The target was the archaeal small ribosomal subunit protein uS5. The site in question was a surface of beta strands and neighbouring helices, mixing nonpolar and charged side chains.

Target sequence: MHVGVVQKQTDAGELTRFSAIVACGDEHGWFGIGRGKAAQMRLAIDKATRDAMLNIIPVKLGCGSWECRCNVQHSVPFKVVGKGGSVKIEIIPGPRGLGLVAGANVTMMLRLAGIRDAWTRTFGSTSTMSSTALAVYNALRNTYSIG

The starting design, a 94-residue minibinder: DRILRINIIIVIPDDDDDDDDYEAVRPGSATVGKNDNIKEAIAKVVEKAASKSPDKFKKNEDDIVDAFADLVKAVKKNRGADSVVIQVQILVKR

Backbone model:
């Protein structure tokens, strides 16, 4: 247990703030993220849950790979780009069977949205989960932004 | 037969450190079917996470189970899911 007394960074004498990030999806073209911070962990989770439910977006799935040209919705229909803080991510259509070429956290979020095959490129040296999640979310929003 | 997946990532940041390295605690997932007890399924996943987590997480275990159960109920009602798969990942700042 970290028992260190943080005497300068609390508004009401609370020692610690908890942060929660909720990522949800149905693997069928819906994806959402939410964030919450609070002095109590339950409140942080409740806020993140509420935020995620308000930010669920449709994700357009398709086959954007020139190699595949199938009617299976296993990837993104075209390259999409998203930014979160200092992190930028590109999600590029991949052929069937490629799998997700991404770090573990990005892979988990793409699976939630229903993307099974894609190349990714990440720019930015920050490894913060919040920035990465926001970058993925914004990229996935752009699958429908050209509609 | 609709299955919804929820990944919950809890981040417990400490202040005053630009180098935000996090240790992942991955207790796995639980499937909550239409006849399953939501709290029981979630408690198993949360108990695994608590055994490897800082005291801040352990002290909040029951509240976390309640919050996750409320999330599952809301998602099942709002999306009409038959089953929900919950995956919990906890990132703890080192």
């Amino acid at each position: 247990m970290h028992v260190g007394v943080v005497q300068k960074q609390t508004d009401a004498g609370e020692l610690t703030r908890f942060s929660a990030i909720v990522a949800c999806g149905d693997e069928h073209g819906w994806f959402g993220i939410g964030r919450g911070k609070a002095a109590q962990m339950r409140l942080a989770i409740d806020k993140a849950t509420r935020d995620a439910m308000l930010n669920i977006i449709p994700v357009k799935l398709g086959c954007g790979s020139w190699e595949c040209r199938c009617n299976v919705q296993h990837s993104v229909p075209f390259k999409v780009v998203g930014k979160g803080g200092s992190v930028k991510i590109e999600i590029i259509p991949g052929p069937r069977g490629l799998g997700l070429v991404a770090g573990a956290n990005v892979t988990m979020m793409l699976r939630l949205a229903g993307i099974r095959d894609a190349w990714t490129r990440t720019f930015g040296s920050t490894s913060t989960m919040s920035s990465t999640a926001l970058a993925v979310y914004n990229a996935l929003r752009n699958t429908y932004s050209i509609g | 037969d609709r299955i919804l997946r929820i990944n919950i990532i809890i981040v417990i940041p400490d202040d005053d450190d630009d180098d935000d390295d996090y240790e992942a605690v991955r207790p796995g997932s639980a499937t909550v079917g239409k006849n399953d007890n939501i709290k029981e399924a979630i408690a198993k996943v949360v108990e695994k996470a608590a055994s490897k987590s800082p005291d801040k997480f352990k002290k909040n275990e029951d509240d976390i189970v309640d919050a996750f159960a409320d999330l599952v109920k809301a998602v099942k009602k709002n999306r009409g899911a038959d089953s929900v798969v919950i995956q919990v990942q906890i990132l703890v700042k080192r």

Every structure and outcome here came from a prediction model, and none was measured. Each trial made one or two swaps in the binder and was compared with the running best.

## Trial 1: positions 3 and 67

With p.Ile3Tyr in strand 1 and p.Ala67Arg in helix 2, the binder ranked lower than the starting design. The model could not place either version reliably on the target, so no contact explained the drop.

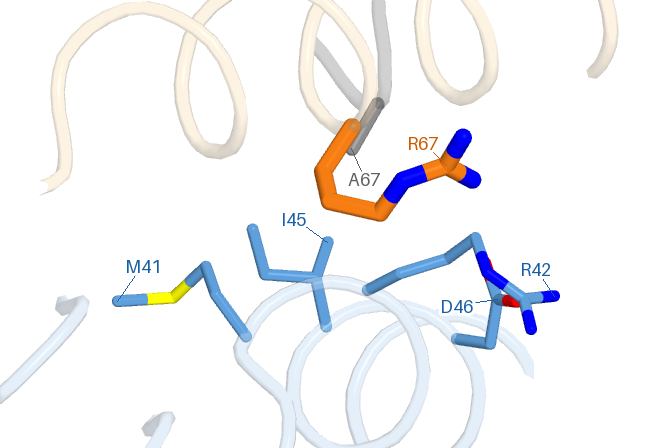
The p.Ala67Arg swap, with the old side chain in gray, the new in orange, and target Met41, Arg42, Ile45 and Asp46 in blue. In every panel, a dashed line is a polar contact in that particular model; the description keeps to bonds found in a majority of the models.

## Trial 2: positions 89 and 91

The swaps p.Gln89Ala and p.Leu91Ser were predicted to diminish binding. Both shortened side chains on strand 4, and the binder's position remained uncertain.

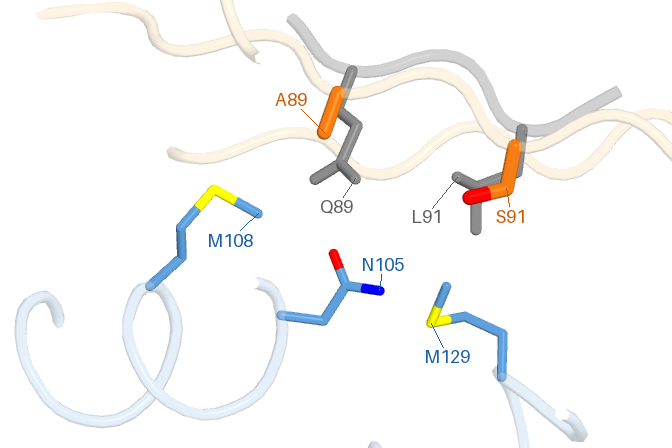
The p.Gln89Ala and p.Leu91Ser swaps, with target Asn105, Met108 and Met129.

## Trial 3: positions 60 and 67

Combining p.Asn60Asp and p.Ala67Glu left the design behind in the prediction. Helix 2 gained two negative charges, but no dependable binding mode emerged.

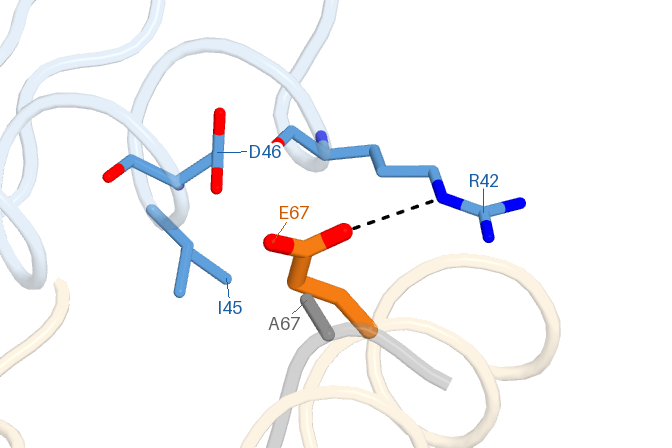
The p.Ala67Glu swap, with target Arg42, Ile45 and Asp46.

## Trial 4: position 12

The swap p.Ile12Pro ranked lower, leaving the starting design as the running best. Proline lacks a backbone amide hydrogen and may have suited strand 1 poorly, though there was still no trustworthy interface to inspect.

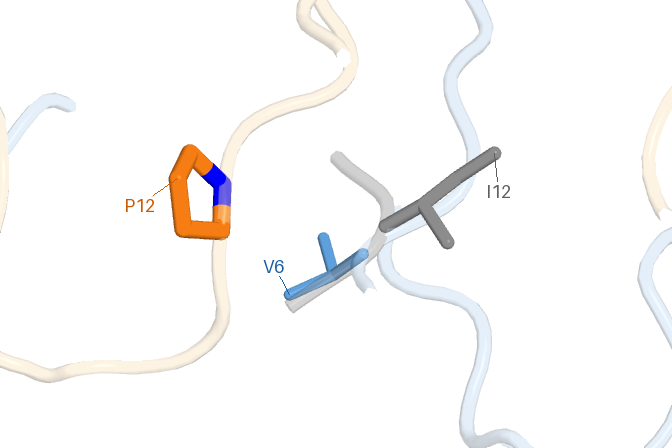
The p.Ile12Pro swap and target Val6, with the old binder laid onto the new pose.

## Trial 5: positions 78 and 79

Together, p.Asn78Arg and p.Arg79Phe made the design far more likely to bind, by the model, and both were carried forward. The binder now took a defined position. On its helix 2, Arg78 lay against target Met53 and Ile56, while Phe79 met target Trp30 and Ile56. An aromatic ring and arginine's long hydrocarbon stem plausibly suited this nonpolar patch, although neither swap was tested alone.

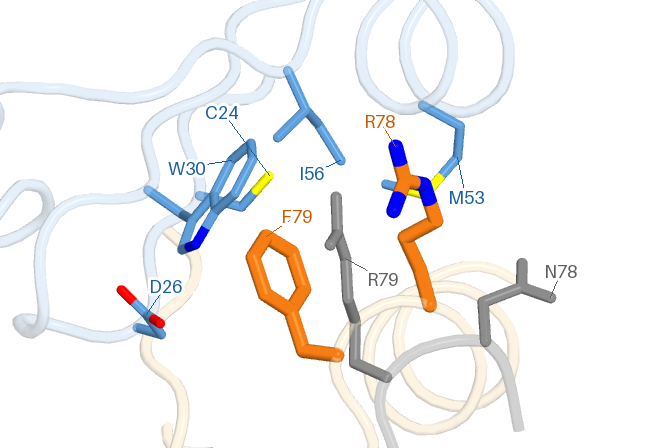
The p.Asn78Arg and p.Arg79Phe swaps, with target Cys24, Trp30, Met53 and Ile56.

## Trial 6: positions 9 and 10

The pair p.Ile9Asn and p.Ile10Leu ranked lower than the new running best. In binder strand 1, Ile9 had shared a backbone hydrogen bond with target Ile21 and touched target Met129, while Ile10 had rested on target Ala20, Met41 and Ile45. Afterwards the binder shifted, its Asn9 only grazing the target and its Leu10 making no lasting contact. Isoleucine favors strands, so losing two may have loosened the pairing.

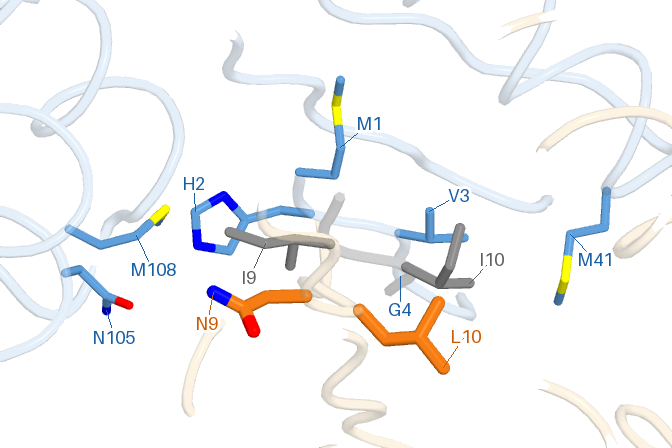
The p.Ile9Asn and p.Ile10Leu swaps, with target residues including Met41, Asn105 and Met108.

## Trial 7: position 57

On its own, p.Phe57Leu was predicted to diminish binding sharply. Phe57, in binder helix 2, had pressed against target Met41, and with leucine the model no longer settled on an arrangement. The smaller side chain perhaps could not fill the ring's space.

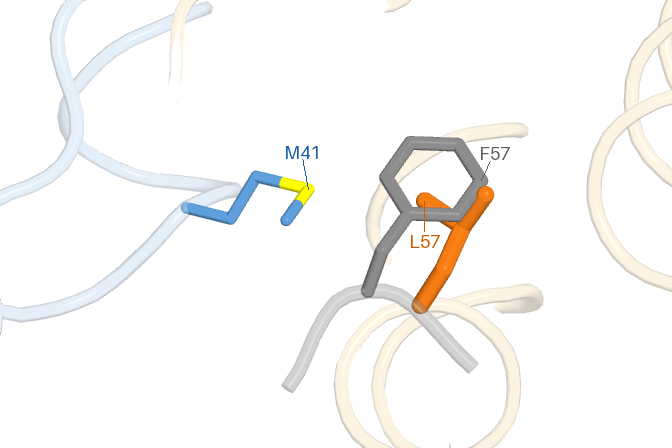
The p.Phe57Leu swap beside target Met41.

## Trial 8: position 14

The loop swap p.Asp14Tyr left the ranking about level and was not kept. Tyrosine preserved the backbone hydrogen bond to target Arg17, added packing on target Arg17 and Phe18, and replaced a salt bridge to target Lys37 with a hydrogen bond. Binder Ile8 and Ile10 lost contacts, so gains and losses may have cancelled.

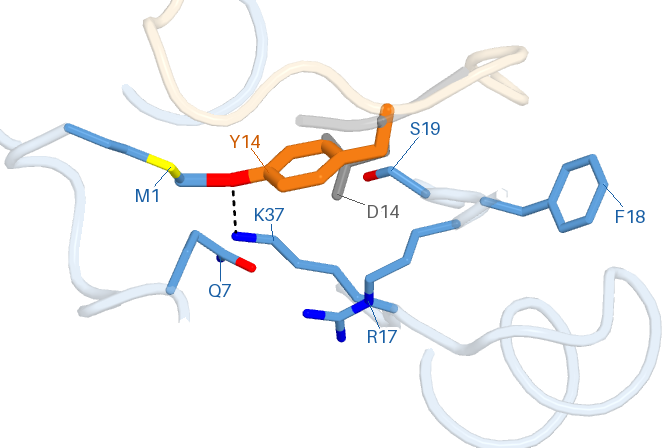
The p.Asp14Tyr swap, with target Arg17, Phe18, Ser19 and Lys37.

## Trial 9: positions 11 and 70

A variant carrying p.Val11Ala and p.Asp70Ser came out behind in the prediction. In strand 1, Ala11 kept the backbone bond to target Ser19 but lost valine's packing there. In helix 2, Ser70 gave up a salt bridge to target Arg42, while also ending a close approach to the like-charged target Asp46. Either swap could have been responsible.

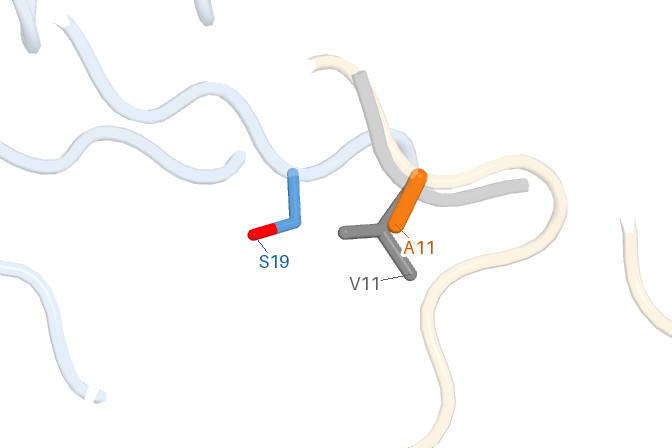
The p.Val11Ala swap beside target Ser19.

## Trial 10: positions 67 and 78

With p.Ala67Pro and p.Arg78Lys, the design ranked far lower. Binder Ala67 had sat against target Arg42 and Ile45, and binder Arg78 against target Met53 and Ile56, but the variant could not be placed with confidence. Proline may have disrupted helix 2, though the lysine's share was unknown.

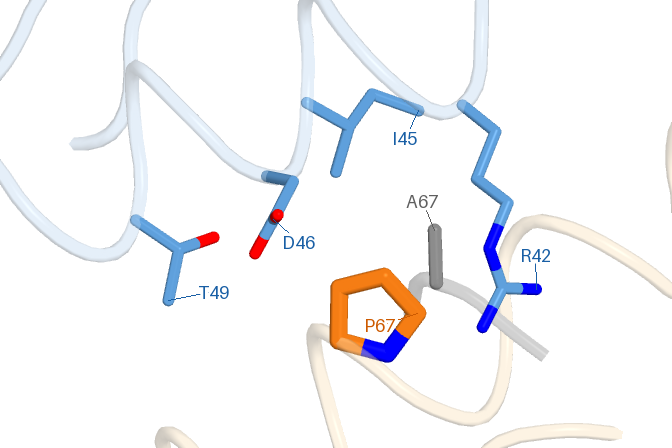
The p.Ala67Pro swap, with target Arg42, Ile45, Asp46 and Thr49.

## Trial 11: positions 8 and 50

Predicted binding was essentially unchanged by p.Ile8Leu and p.Ala50Met, and neither was retained. In strand 1, Leu8 still reached target Ile45 but lost target Val22, while position 50, in helix 1, had no steady contact either way. The binder shifted and traded some contacts for others, with its Phe57 moving from target Met41 to Phe18.

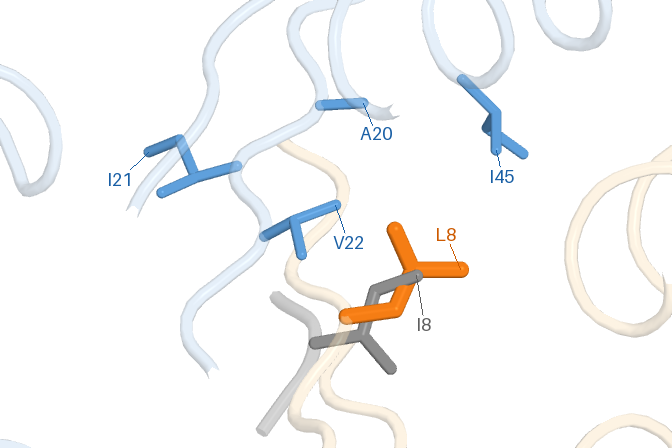
The p.Ile8Leu swap, with target Ala20, Ile21, Val22 and Ile45.

## Trial 12: position 71

By the model, p.Leu71Tyr made the design less likely to bind. This helix 2 position kept its contacts with target Val22 and Thr49 and added target Met53. However, binder Ile8 and Ile10 each lost a contact, and binder Asp66 lost its salt bridge to target Arg42. The bulkier ring may have gained local packing at the expense of the wider fit.

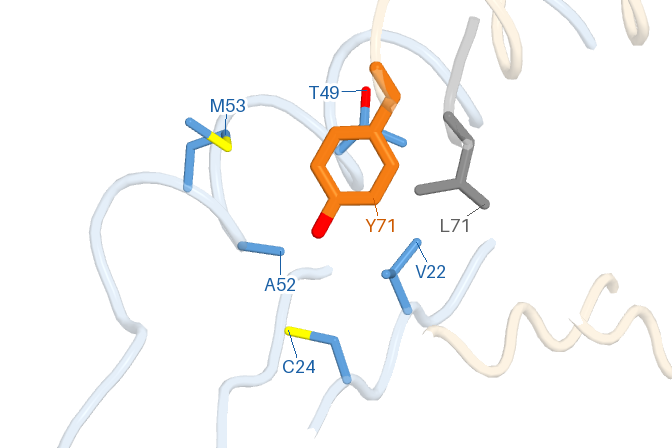
The p.Leu71Tyr swap, with target Val22, Thr49 and Met53.

## Trial 13: positions 18 and 68

The swaps p.Asp18Tyr and p.Phe68Lys came out far behind in the prediction. Asp18, in a binder loop, had touched target Thr128, and Phe68, in helix 2, had covered target Ile45. No reliable complex remained. Putting a charge against isoleucine was a plausible cause, but the loop swap could have contributed.

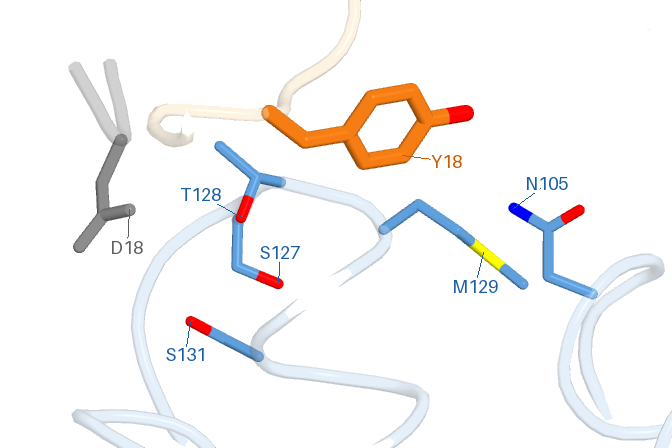
The p.Asp18Tyr variant laid onto the earlier design's pose, with target Ser127, Thr128 and Met129.

## Trial 14: positions 74 and 78

Pairing p.Ala74Leu with p.Arg78Ala was predicted to diminish binding greatly. Both original helix 2 residues had packed against target Met53, which their replacements only brushed, and position 78 lost target Ile56. Leucine may have been too large for its place, alanine too short, or both.

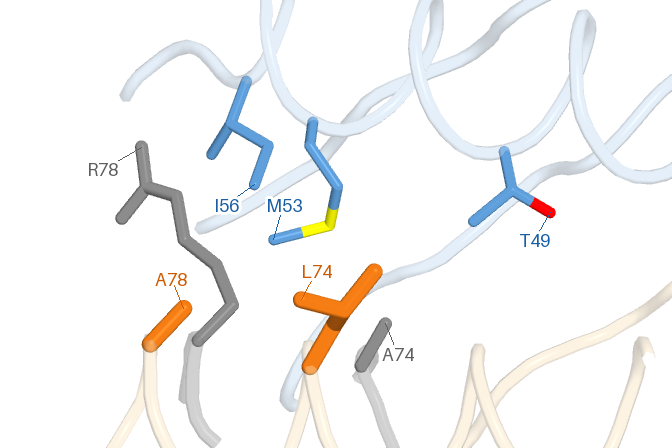
The p.Ala74Leu and p.Arg78Ala swaps, with target Thr49, Met53 and Ile56.

## Trial 15: position 7

The swap p.Asn7Leu was predicted to boost binding greatly and gave a new running best. This strand 1 position kept the same partners, a backbone hydrogen bond to target Ala23 and packing against target Met108, so new contacts did not explain the gain. Nonpolar leucine probably made a better neighbour for methionine than a polar amide, which is costly to shield from water.

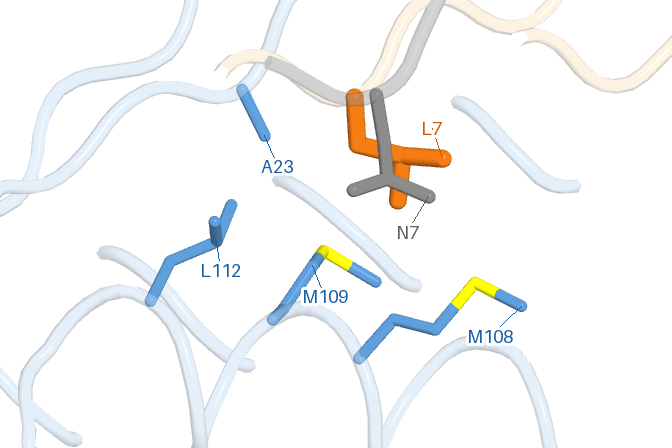
The p.Asn7Leu swap, with target Ala23, Met108, Met109 and Leu112.

## Trial 16: positions 5 and 32

With p.Arg5Gly and p.Val32Ile, the design ranked higher and became the running best. In strand 1, Gly5 kept the backbone bond to target Gly25 but shed arginine's packing on target Glu27 and Leu112 and its salt bridge to Glu27. Binder Ile10 regained a contact with target Ala20 that had lapsed in the previous trial. Position 32, in strand 3, had no stable target contact before or after. The contacts did not show which swap helped.

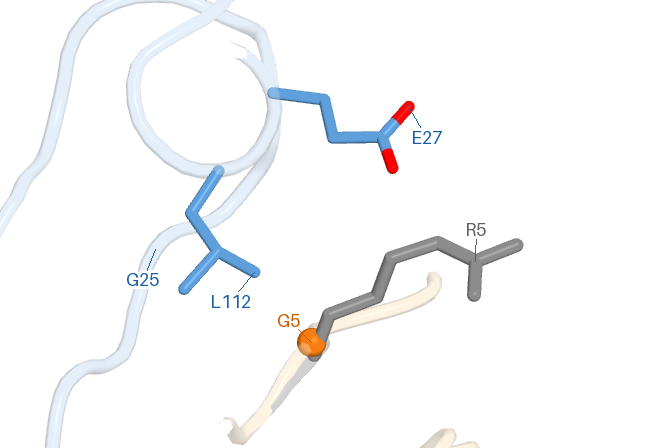
The p.Arg5Gly swap, with target Gly25, Glu27 and Leu112.

## Trial 17: position 5

The swap p.Gly5Gln came out behind in the prediction. Glutamine kept the backbone bond and restored packing on target Glu27 and Leu112, but binder Leu4 lost target Asp26 and binder Ala74 lost target Met53. A long side chain here may have disturbed how the rest of the binder sat.

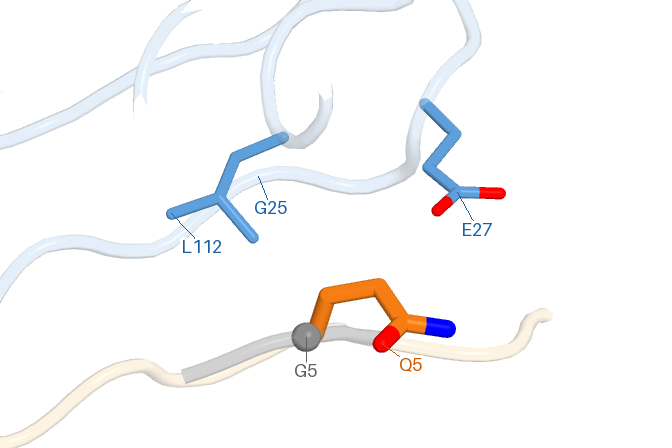
The p.Gly5Gln swap, with target Gly25, Glu27 and Leu112.

## Trial 18: positions 11 and 64

Introducing p.Val11Met and p.Ile64Met made binding less likely, by the model. In strand 1, Met11 held the backbone bond to target Ser19 but moved its packing to target Met129. In helix 2, Met64 kept target Met41 and lost target Ile45. Other contacts rearranged, suggesting that one or both flexible methionines fitted less snugly than the branched residues they replaced.

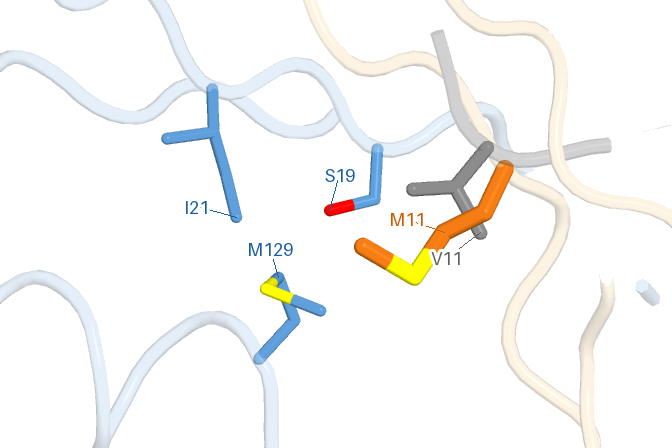
The p.Val11Met swap, with target Ser19, Ile21 and Met129.

## The overall best

The design from trial 16 was the overall best and ranked far higher than the start. It carried p.Arg5Gly, p.Asn7Leu, p.Val32Ile, p.Asn78Arg and p.Arg79Phe, and its interface was predicted with confidence.

Final sequence: DRILGILIIIVIPDDDDDDDDYEAVRPGSATIGKNDNIKEAIAKVVEKAASKSPDKFKKNEDDIVDAFADLVKAVKKRFGADSVVIQVQILVKR

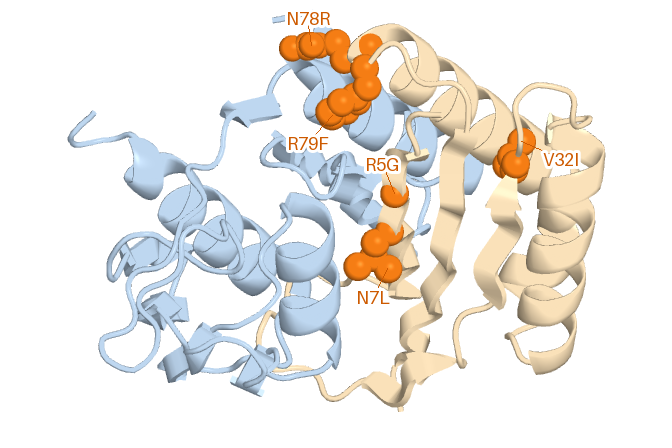
The whole final complex, with the target in pale blue, the binder in pale orange and the side chains that differ from the start as orange spheres.

The predictions favored a binder strand paired with the target's, through backbone hydrogen bonds from binder positions 5, 7, 9 and 11 to target Gly25, Ala23, Ile21 and Ser19. Along this strand they preferred leucine to asparagine at 7 and glycine to glutamine at 5, and the best design kept branched nonpolar residues at 8 to 11. Loop position 14 accepted aspartate or tyrosine beside target Lys37.

On binder helix 2, they favored a largely nonpolar face: Phe57, Ile64 and Phe68 over target Met41 and Ile45, Leu71 on target Val22 and Thr49, small alanines at 67 and 74, and the Arg78 and Phe79 pair on the patch formed by target Trp30, Met53 and Ile56. They disfavored shrinking binder Phe57 to leucine or enlarging Leu71 to tyrosine. Less certainly, because these swaps came in pairs, they argued against proline within the helix, polar or charged residues at binder positions 9 and 68, and a short side chain at 78.